The target is a toxin from Novosphingobium, or possibly one domain of it.

Target sequence: MRVLEFSRAAVADLARIWRYSSANWGAQQADCYARELRYACRQLADGRKIGRMTIAQDGMFKLRSGAHMIYYRMTTKQVTVIRVLHAKQDVDRHL

Starting nanobody, numbered sequentially along the chain: EVQLLESGGGLVQAGDSLRLSCAASGRTSSILAMGWFRQAPGKEREFVAAITRFADITYYADSVKGRFTISRDNAKNTVYLQMNSLKPEDTAIYYCAAAKDVGDSLFLEEKDYDYWGQGTQVTVSS

This is the structural model for those sequences.
């Protein structure tokens, strides 16, 4: 099994997601959703899921979990979550 | 403001287990992470473990990995440190700390924490 780590940016993303979720649906729901994101990340580290390779950068993969996309890099020893960003809606891109 | 109260410290023998608790009160909705530090006599306070509110991301000092487990109670503003296979070098005052934001050192240093408890003594005898 690979070690699961989070970049500083990914930790900030998760904190932002938690705060947004808590403000809109309460702390209990925010905790639940954050755990689902964490579980998806663990499945990547355990080899139970493999994301799709991104076009933008060698060695970068992405996996959808809920409303978010998990961007990560992978080596033989570790999975590093780089960013956790809202899975896009075309509406957000027009802004 | 946030107040932190540690409990569960005491005198135990090497190889024993002990569970520390840290209860947070006050404006706890602002807390994004909680952690434990310890200070042995004559040494600087050092990081032990931390857990984030978002996704329960955990961090451990190398000296305690595999022996200590940090956890939190979702229904309470309480964090626990389960300390197994205790050694005399684990003897220290254990401090609970809480952070409002993601720290520059990802919760591994004292500078990342905004609130501190008074500490609880853990003594491990041979």
């Amino acid at each position: 099994m690979r070690v699961l780590e989070f970049s500083r940016a990914a930790v900030a993303d998760l904190a932002r997601i938690w705060r947004y979720s808590s403000a809109n649906w309460g702390a209990q729901q925010a905790d639940c959703y954050a755990r689902e994101l964490r579980y998806a990340c663990r499945q990547l580290a355990d080899g139970r899921k493999i994301g799709r390779m991104t076009i933008a950068q060698d060695g970068m993969f992405k996996l959808r979990s809920g409303a978010h996309m998990i961007y990560y890099r992978m080596t033989t020893k570790q999975v590093t979550v780089i960013r956790v960003l809202h899975a896009k809606q075309d509406v957000d891109r027009h802004l | 403001e946030v107040q932190l109260l540690e409990s569960g410290g005491g005198l135990v023998q090497a190889g024993d287990s002990l569970r520390l608790s840290c209860a947070a009160s006050g404006r706890t909705s602002s807390i994004l992470a909680m952690g434990w530090f310890r200070q042995a006599p004559g040494k600087e306070r050092e990081f032990v473990a931390a857990i984030t509110r978002f996704a329960d991301i955990t961090y451990y000092a190398d000296s305690v990995k595999g022996r200590f487990t940090i956890s939190r109670d979702n229904a309470k503003n309480t964090v626990y440190l389960q300390m197994n296979s205790l050694k005399p070098e684990d003897t220290a005052i254990y401090y609970c700390a809480a952070a409002k934001d993601v720290g520059d050192s990802l919760f591994l240093e004292e500078k990342d924490y905004d609130y501190w408890g008074q500490g609880t003594q853990v003594t491990v005898s041979s």

All structures and binding effects here come from computation, not from experiment.

## Trial 1: positions 32, 54 and 59

What's the verdict on L32F, F54P and Y59E together? Unfavourable, with much weaker predicted binding. In the starting nanobody, L32 rests on target W18 and R19, F54 covers target V11, L14, A15 and W18, and Y59 grazes V11. The variant cannot be placed reliably, so no single substitution can be blamed.

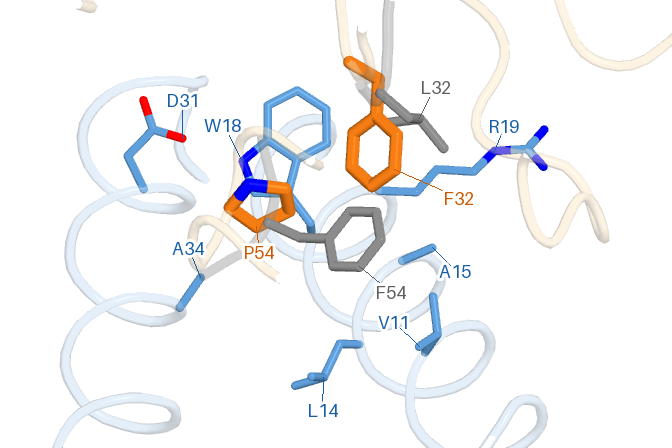
F54P and L32F near target V11, L14, A15, W18 and R19, with old side chains gray, new ones orange and target residues blue. Here and below, any dashes link polar atoms that lie close in one sampled model; the discussion ignores those that don't recur across predictions.

## Trial 2: position 104

Is D104N something I'd regret ordering? Probably, as predicted binding gets worse. D104, in CDR3, holds target R8 through a salt bridge and a backbone hydrogen bond. Neutral asparagine loses both and only brushes R8 and A12. Either loss could matter.

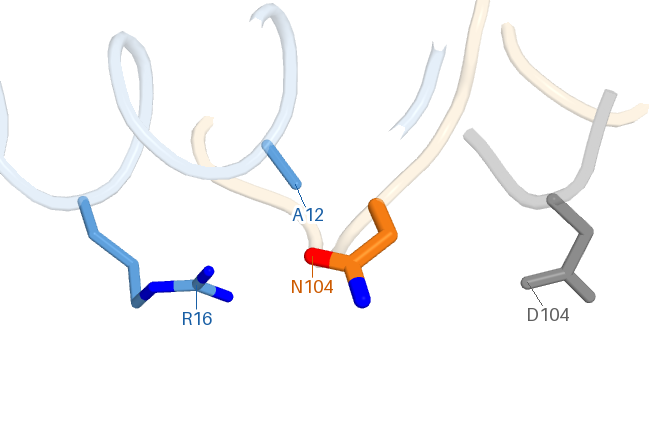
D104N near target A12 and R16, with the old binder laid onto the new pose.

## Trial 3: position 106

Can I order L106S without worrying about losing binding? No, binding is expected to drop sharply. L106, in CDR3, lies against target R8 and V11, and the serine variant has no dependable pose. A small polar side chain probably cannot replace that hydrophobic cover.

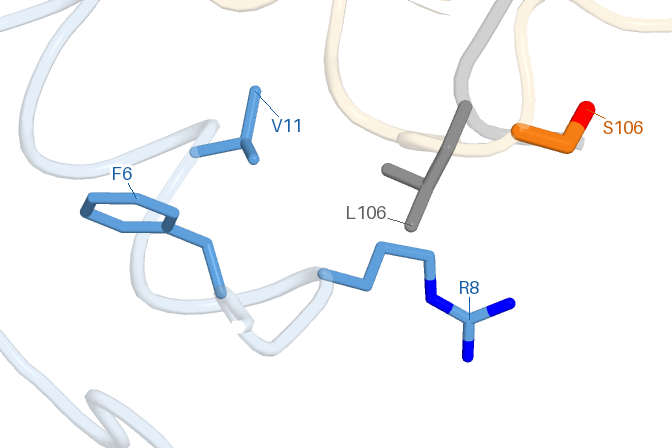
L106S beside target F6, R8 and V11.

## Trial 4: positions 100, 102 and 104

Would you expect K100Y, V102P and D104G to destabilise the complex? Yes, it is predicted to be less stable. P102 settles against target A15, which valine only skimmed. However, Y100 loses the backbone hydrogen bond to target R19, and G104 gives up both bonds to R8. These losses plausibly outweigh the added packing.

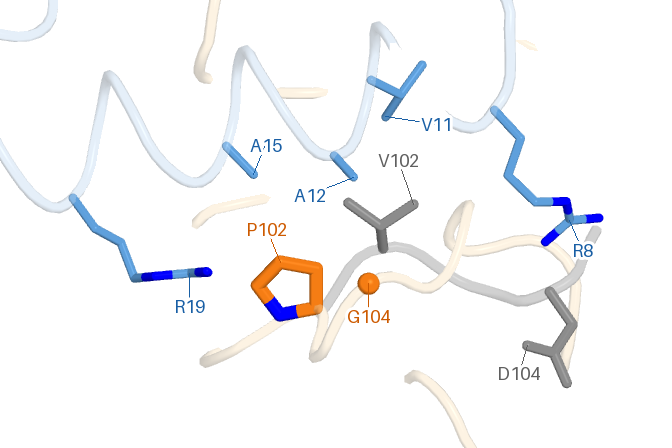
V102P and D104G near target R8, V11, A12, A15 and R19.

## Trial 5: position 104

Consider D104R. Does it raise, lower or preserve binding? It roughly preserves it in the model. Reversing the charge removes the salt bridge to target R8, but the backbone hydrogen bond survives. Asparagine lost both, which suggests that the backbone contact matters more here than the negative charge.

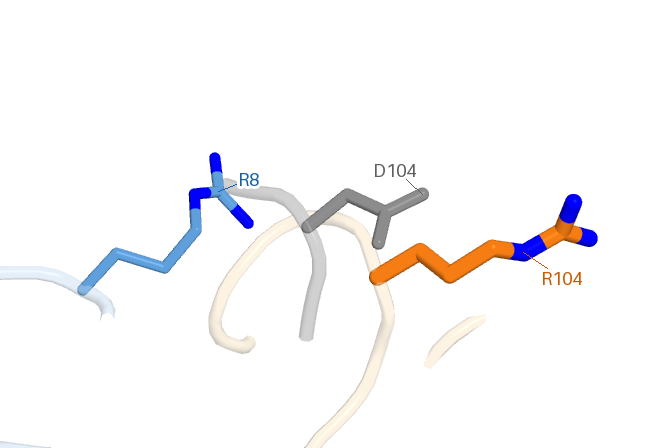
D104R beside target R8.

## Trial 6: positions 56, 57 and 101

Would D56E, I57L and D101E help or hurt the interaction? They are predicted to help. In CDR2, D56 hardly reaches target R35 and R38, whereas the longer E56 forms a salt bridge with R35. L57 keeps isoleucine's contact with target F6, while E101 loses a salt bridge to R19. The extra reach at 56 may explain the gain, but it is not tested alone. All three substitutions enter the parent sequence, the best design so far.

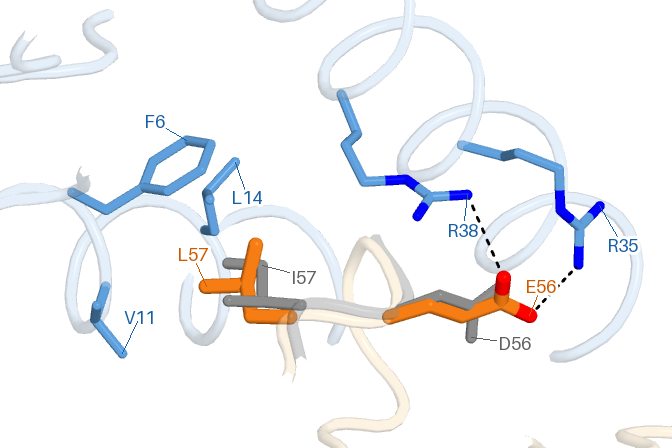
I57L and D56E near target F6, R35 and R38.

## Trial 7: position 108

What's the verdict on L108Q? Favourable: predicted binding improves. Neither leucine nor glutamine at this CDR3 position touches the target consistently, so the contacts do not explain the gain. Q108 joins the parent sequence.

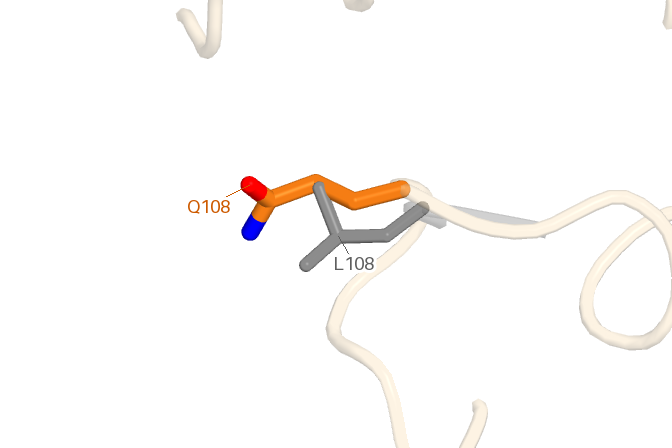
L108Q, with no target residue close enough to be drawn.

## Trial 8: position 55

Would I regret ordering A55V? Probably, since computed binding worsens. A55, in CDR2, fits against target A34 and R38. Valine keeps both contacts and adds L14, but the binder's L57 loses touch with R38. The branched side chain may crowd its neighbours.

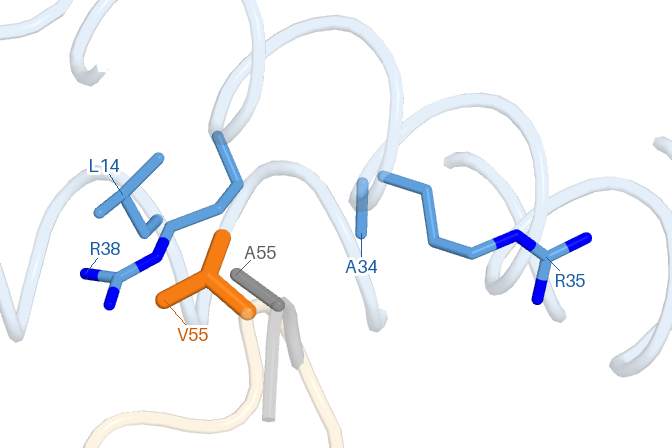
A55V among target L14, A34, R35 and R38.

## Trial 9: positions 55, 57 and 106

Can I order A55V, L57V and L106G without risking binding? No, a steep fall is predicted. V55 trades target A34 for F6 and L14, V57 loses R38, and G106 loses V11 and nearly all contact with R8. Elsewhere, binder V102 and D104 gain contacts, but L32 leaves target W18, F54 leaves V11, and R53 loses its salt bridge to D31. The disturbance spans all three binding loops.

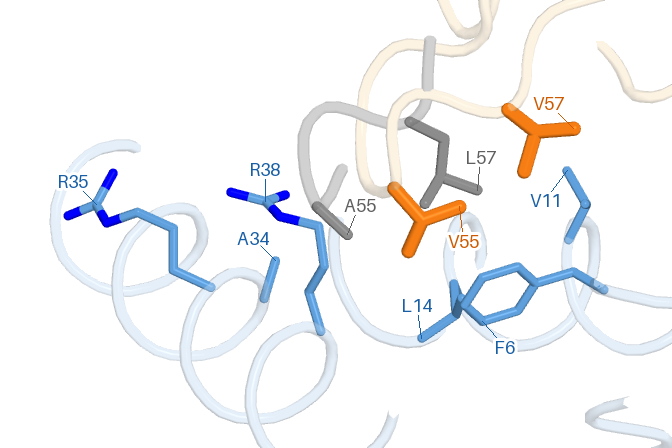
A55V and L57V near target F6, L14, A34 and R38.

## Trial 10: position 57

Would you expect L57V alone to destabilise the complex? Yes, severely, according to the prediction. Leucine spans target F6 and R38, while the shorter valine reaches only F6. Length seems important here, and this substitution could account for much of the previous trial's decline.

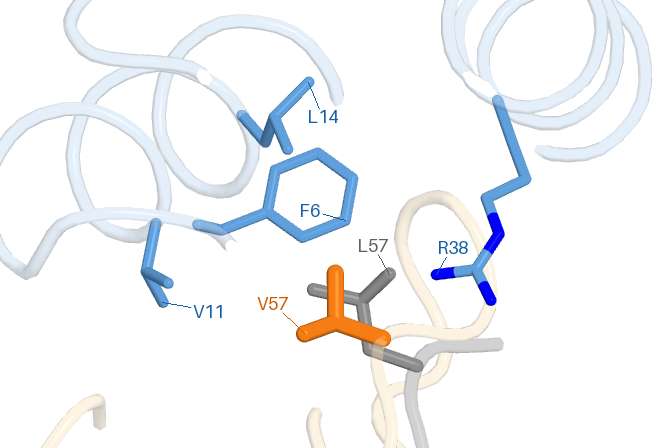
L57V near target F6, V11, L14 and R38.

## Trial 11: positions 53, 54 and 57

Consider R53D, F54Y and L57S. Do they raise, lower or preserve binding? They greatly lower predicted binding. In the parent sequence, R53 leans on target W18 and pairs with D31. Aspartate could repel D31, tyrosine brings a hydroxyl to a hydrophobic patch, and serine removes the bulk that spans target F6 and R38. With no reliable pose, these remain possible explanations.

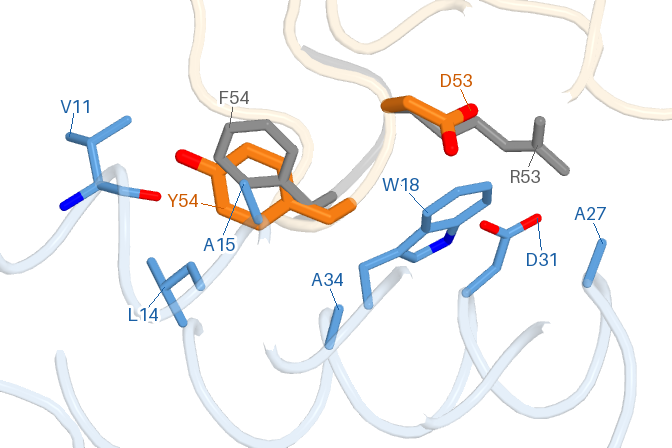
F54Y and R53D near target L14, W18 and D31, with the variant laid onto the earlier design's pose.

## Trial 12: positions 32, 54 and 56

Would L32D, F54W and E56W help or hurt? They hurt badly in the model. D32 gains a salt bridge to target R19 but leaves W18. W54 touches the same residues as phenylalanine, and W56 lies against target R35 and R38 without glutamate's salt bridge. Binder V102 gains target A12, but R53 loses D31 and A55 loses A34 and R38. The two bulky rings may displace CDR2.

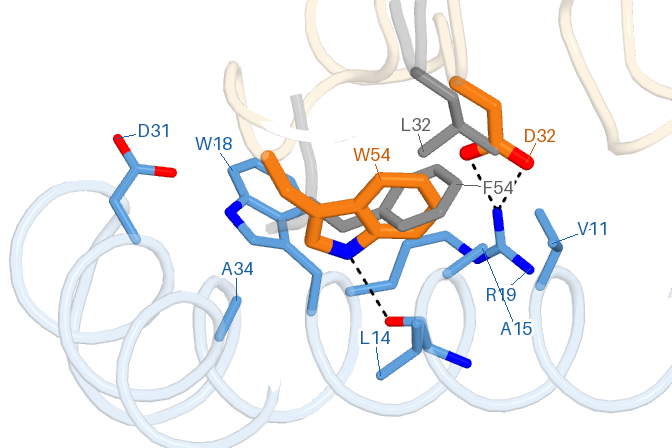
F54W and L32D near target V11, L14, A15, W18 and R19.

## Trial 13: position 53

What's the verdict on R53M? Neutral, with predicted binding about unchanged. Methionine keeps the contact with target W18 but cannot form the salt bridge to D31. Binder L32 also gains target A15, and A55 gains a backbone hydrogen bond to R38. The charge appears dispensable when a long side chain still covers W18, though the new contacts may compensate. The parent sequence keeps R53.

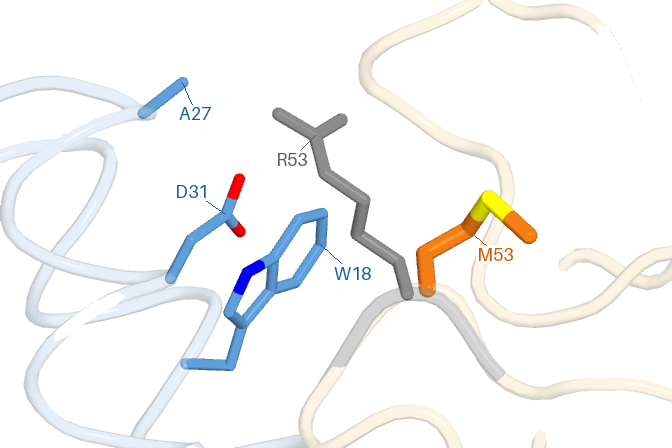
R53M beside target W18, A27 and D31.

## Trial 14: positions 55, 101 and 102

Is the combination of A55V, E101D and V102I something I'd regret ordering? Probably, because predicted binding gets much worse. D101 restores the salt bridge to target R19. I102 adds target A12 and A15 but loses valine's backbone hydrogen bond to R8. V55 swaps target A34 for L14 and gains a backbone hydrogen bond to R38, while binder L57 again loses R38. A55V is unfavourable alone, so it probably contributes.

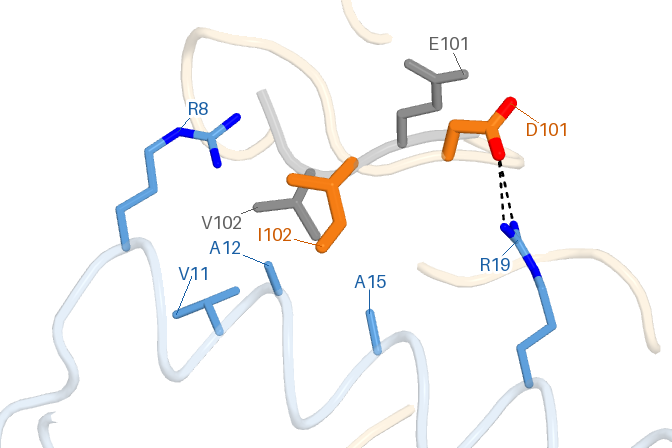
V102I and E101D near target R8, V11, A12, A15 and R19.

## Trial 15: position 54

Can I order F54P without worrying about losing binding? Yes, the model says binding should improve. Proline keeps target L14, A15 and W18, giving up V11. Binder L32 shifts from target W18 to A15, A55 exchanges packing against R38 for a backbone hydrogen bond to it, and E56 gains one too. The compact, rigid ring may seat CDR2 better. Trial 1's decline therefore probably involves L32F, Y59E or the different parent sequence. P54 is carried forward.

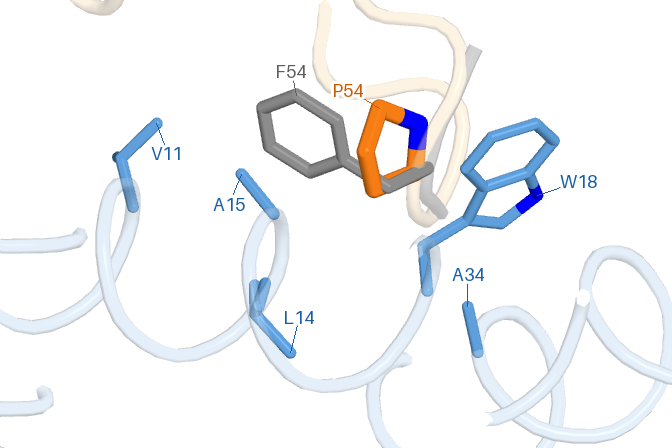
F54P against target V11, L14, A15, W18 and A34.

## Trial 16: positions 53, 57 and 104

Would you expect R53S, L57Y and D104G to destabilise the complex? Yes, a large loss of stability is predicted. The substitutions replace R53's hold on target W18 and D31, L57's fit between F6 and R38, and D104's salt bridge to R8. The variant's pose is too uncertain to show which matters most.

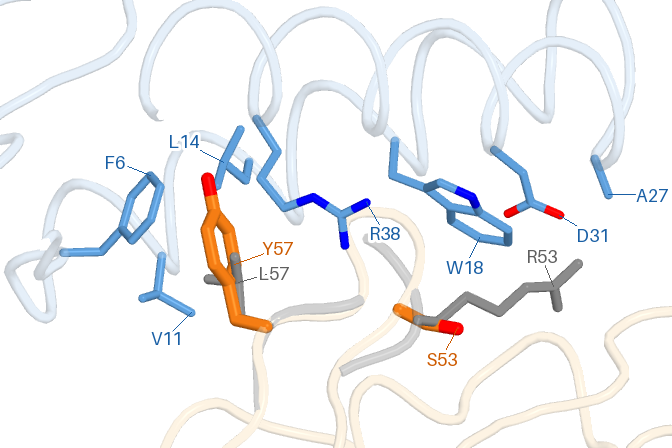
L57Y and R53S near target F6, W18, D31 and R38, with the variant laid onto the earlier design's pose.

## Trial 17: positions 32, 53 and 107

Consider L32I, R53S and F107L. Do they raise, lower or preserve binding? They lower it steeply in the prediction. In the parent sequence, L32 contacts target A15 and F107 only brushes V11. The variant has no trustworthy pose. Serine may be too short to cover target W18 as arginine and methionine do, but R53S is never tested alone.

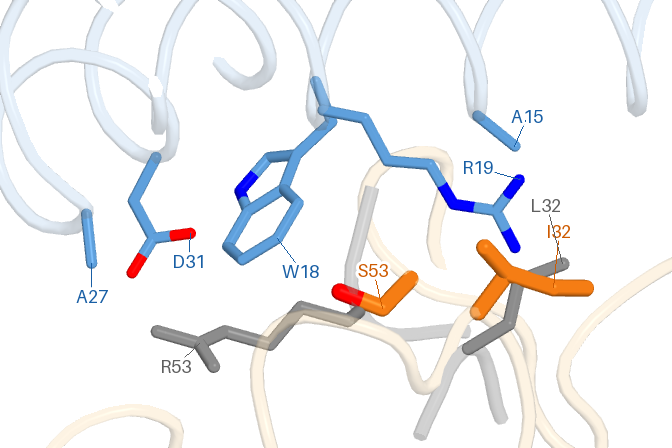
L32I and R53S near target A15, W18, R19 and D31.

## What the predictions favour

The best design comes from trial 15. It carries F54P, D56E, I57L, D101E and L108Q, and is predicted to bind far better than the starting nanobody, with a confidently modelled interface.

Final sequence: EVQLLESGGGLVQAGDSLRLSCAASGRTSSILAMGWFRQAPGKEREFVAAITRPAELTYYADSVKGRFTISRDNAKNTVYLQMNSLKPEDTAIYYCAAAKEVGDSLFQEEKDYDYWGQGTQVTVSS

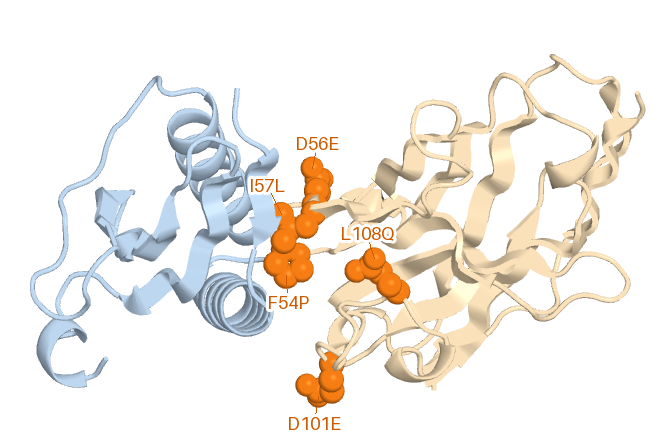
The whole final complex, with the target pale blue, the binder pale orange and the side chains that differ from the start as orange spheres.

The predictions favour a binder whose CDR2 fits closely against the target's helical face. They prefer a long side chain at 53, arginine or methionine, over target W18, and proline at 54 against L14, A15 and W18. Position 55 does better as alanine than valine beside target A34. Glutamate at 56 pairs with target R35 and R38, and leucine at 57 spans F6 and R38. Outside this loop, binder L32 covers target A15 and framework N74 hydrogen-bonds to D31.

In CDR3, the favoured design holds target R8 through backbone hydrogen bonds from V102 and G103 and a salt bridge from D104, although arginine is tolerated at 104 in the starting nanobody. Hydrophobic V102 and L106 cover target R8 and V11, while K100 makes a backbone hydrogen bond to R19. Glutamine is preferred to leucine at 108, for reasons the contacts do not reveal.

The clearest substitutions to avoid are A55V, L57V, D104N and L106S, each predicted to weaken binding on its own. Short side chains at 53 and tryptophans at 54 and 56 are also suspect, though they appear only in combinations.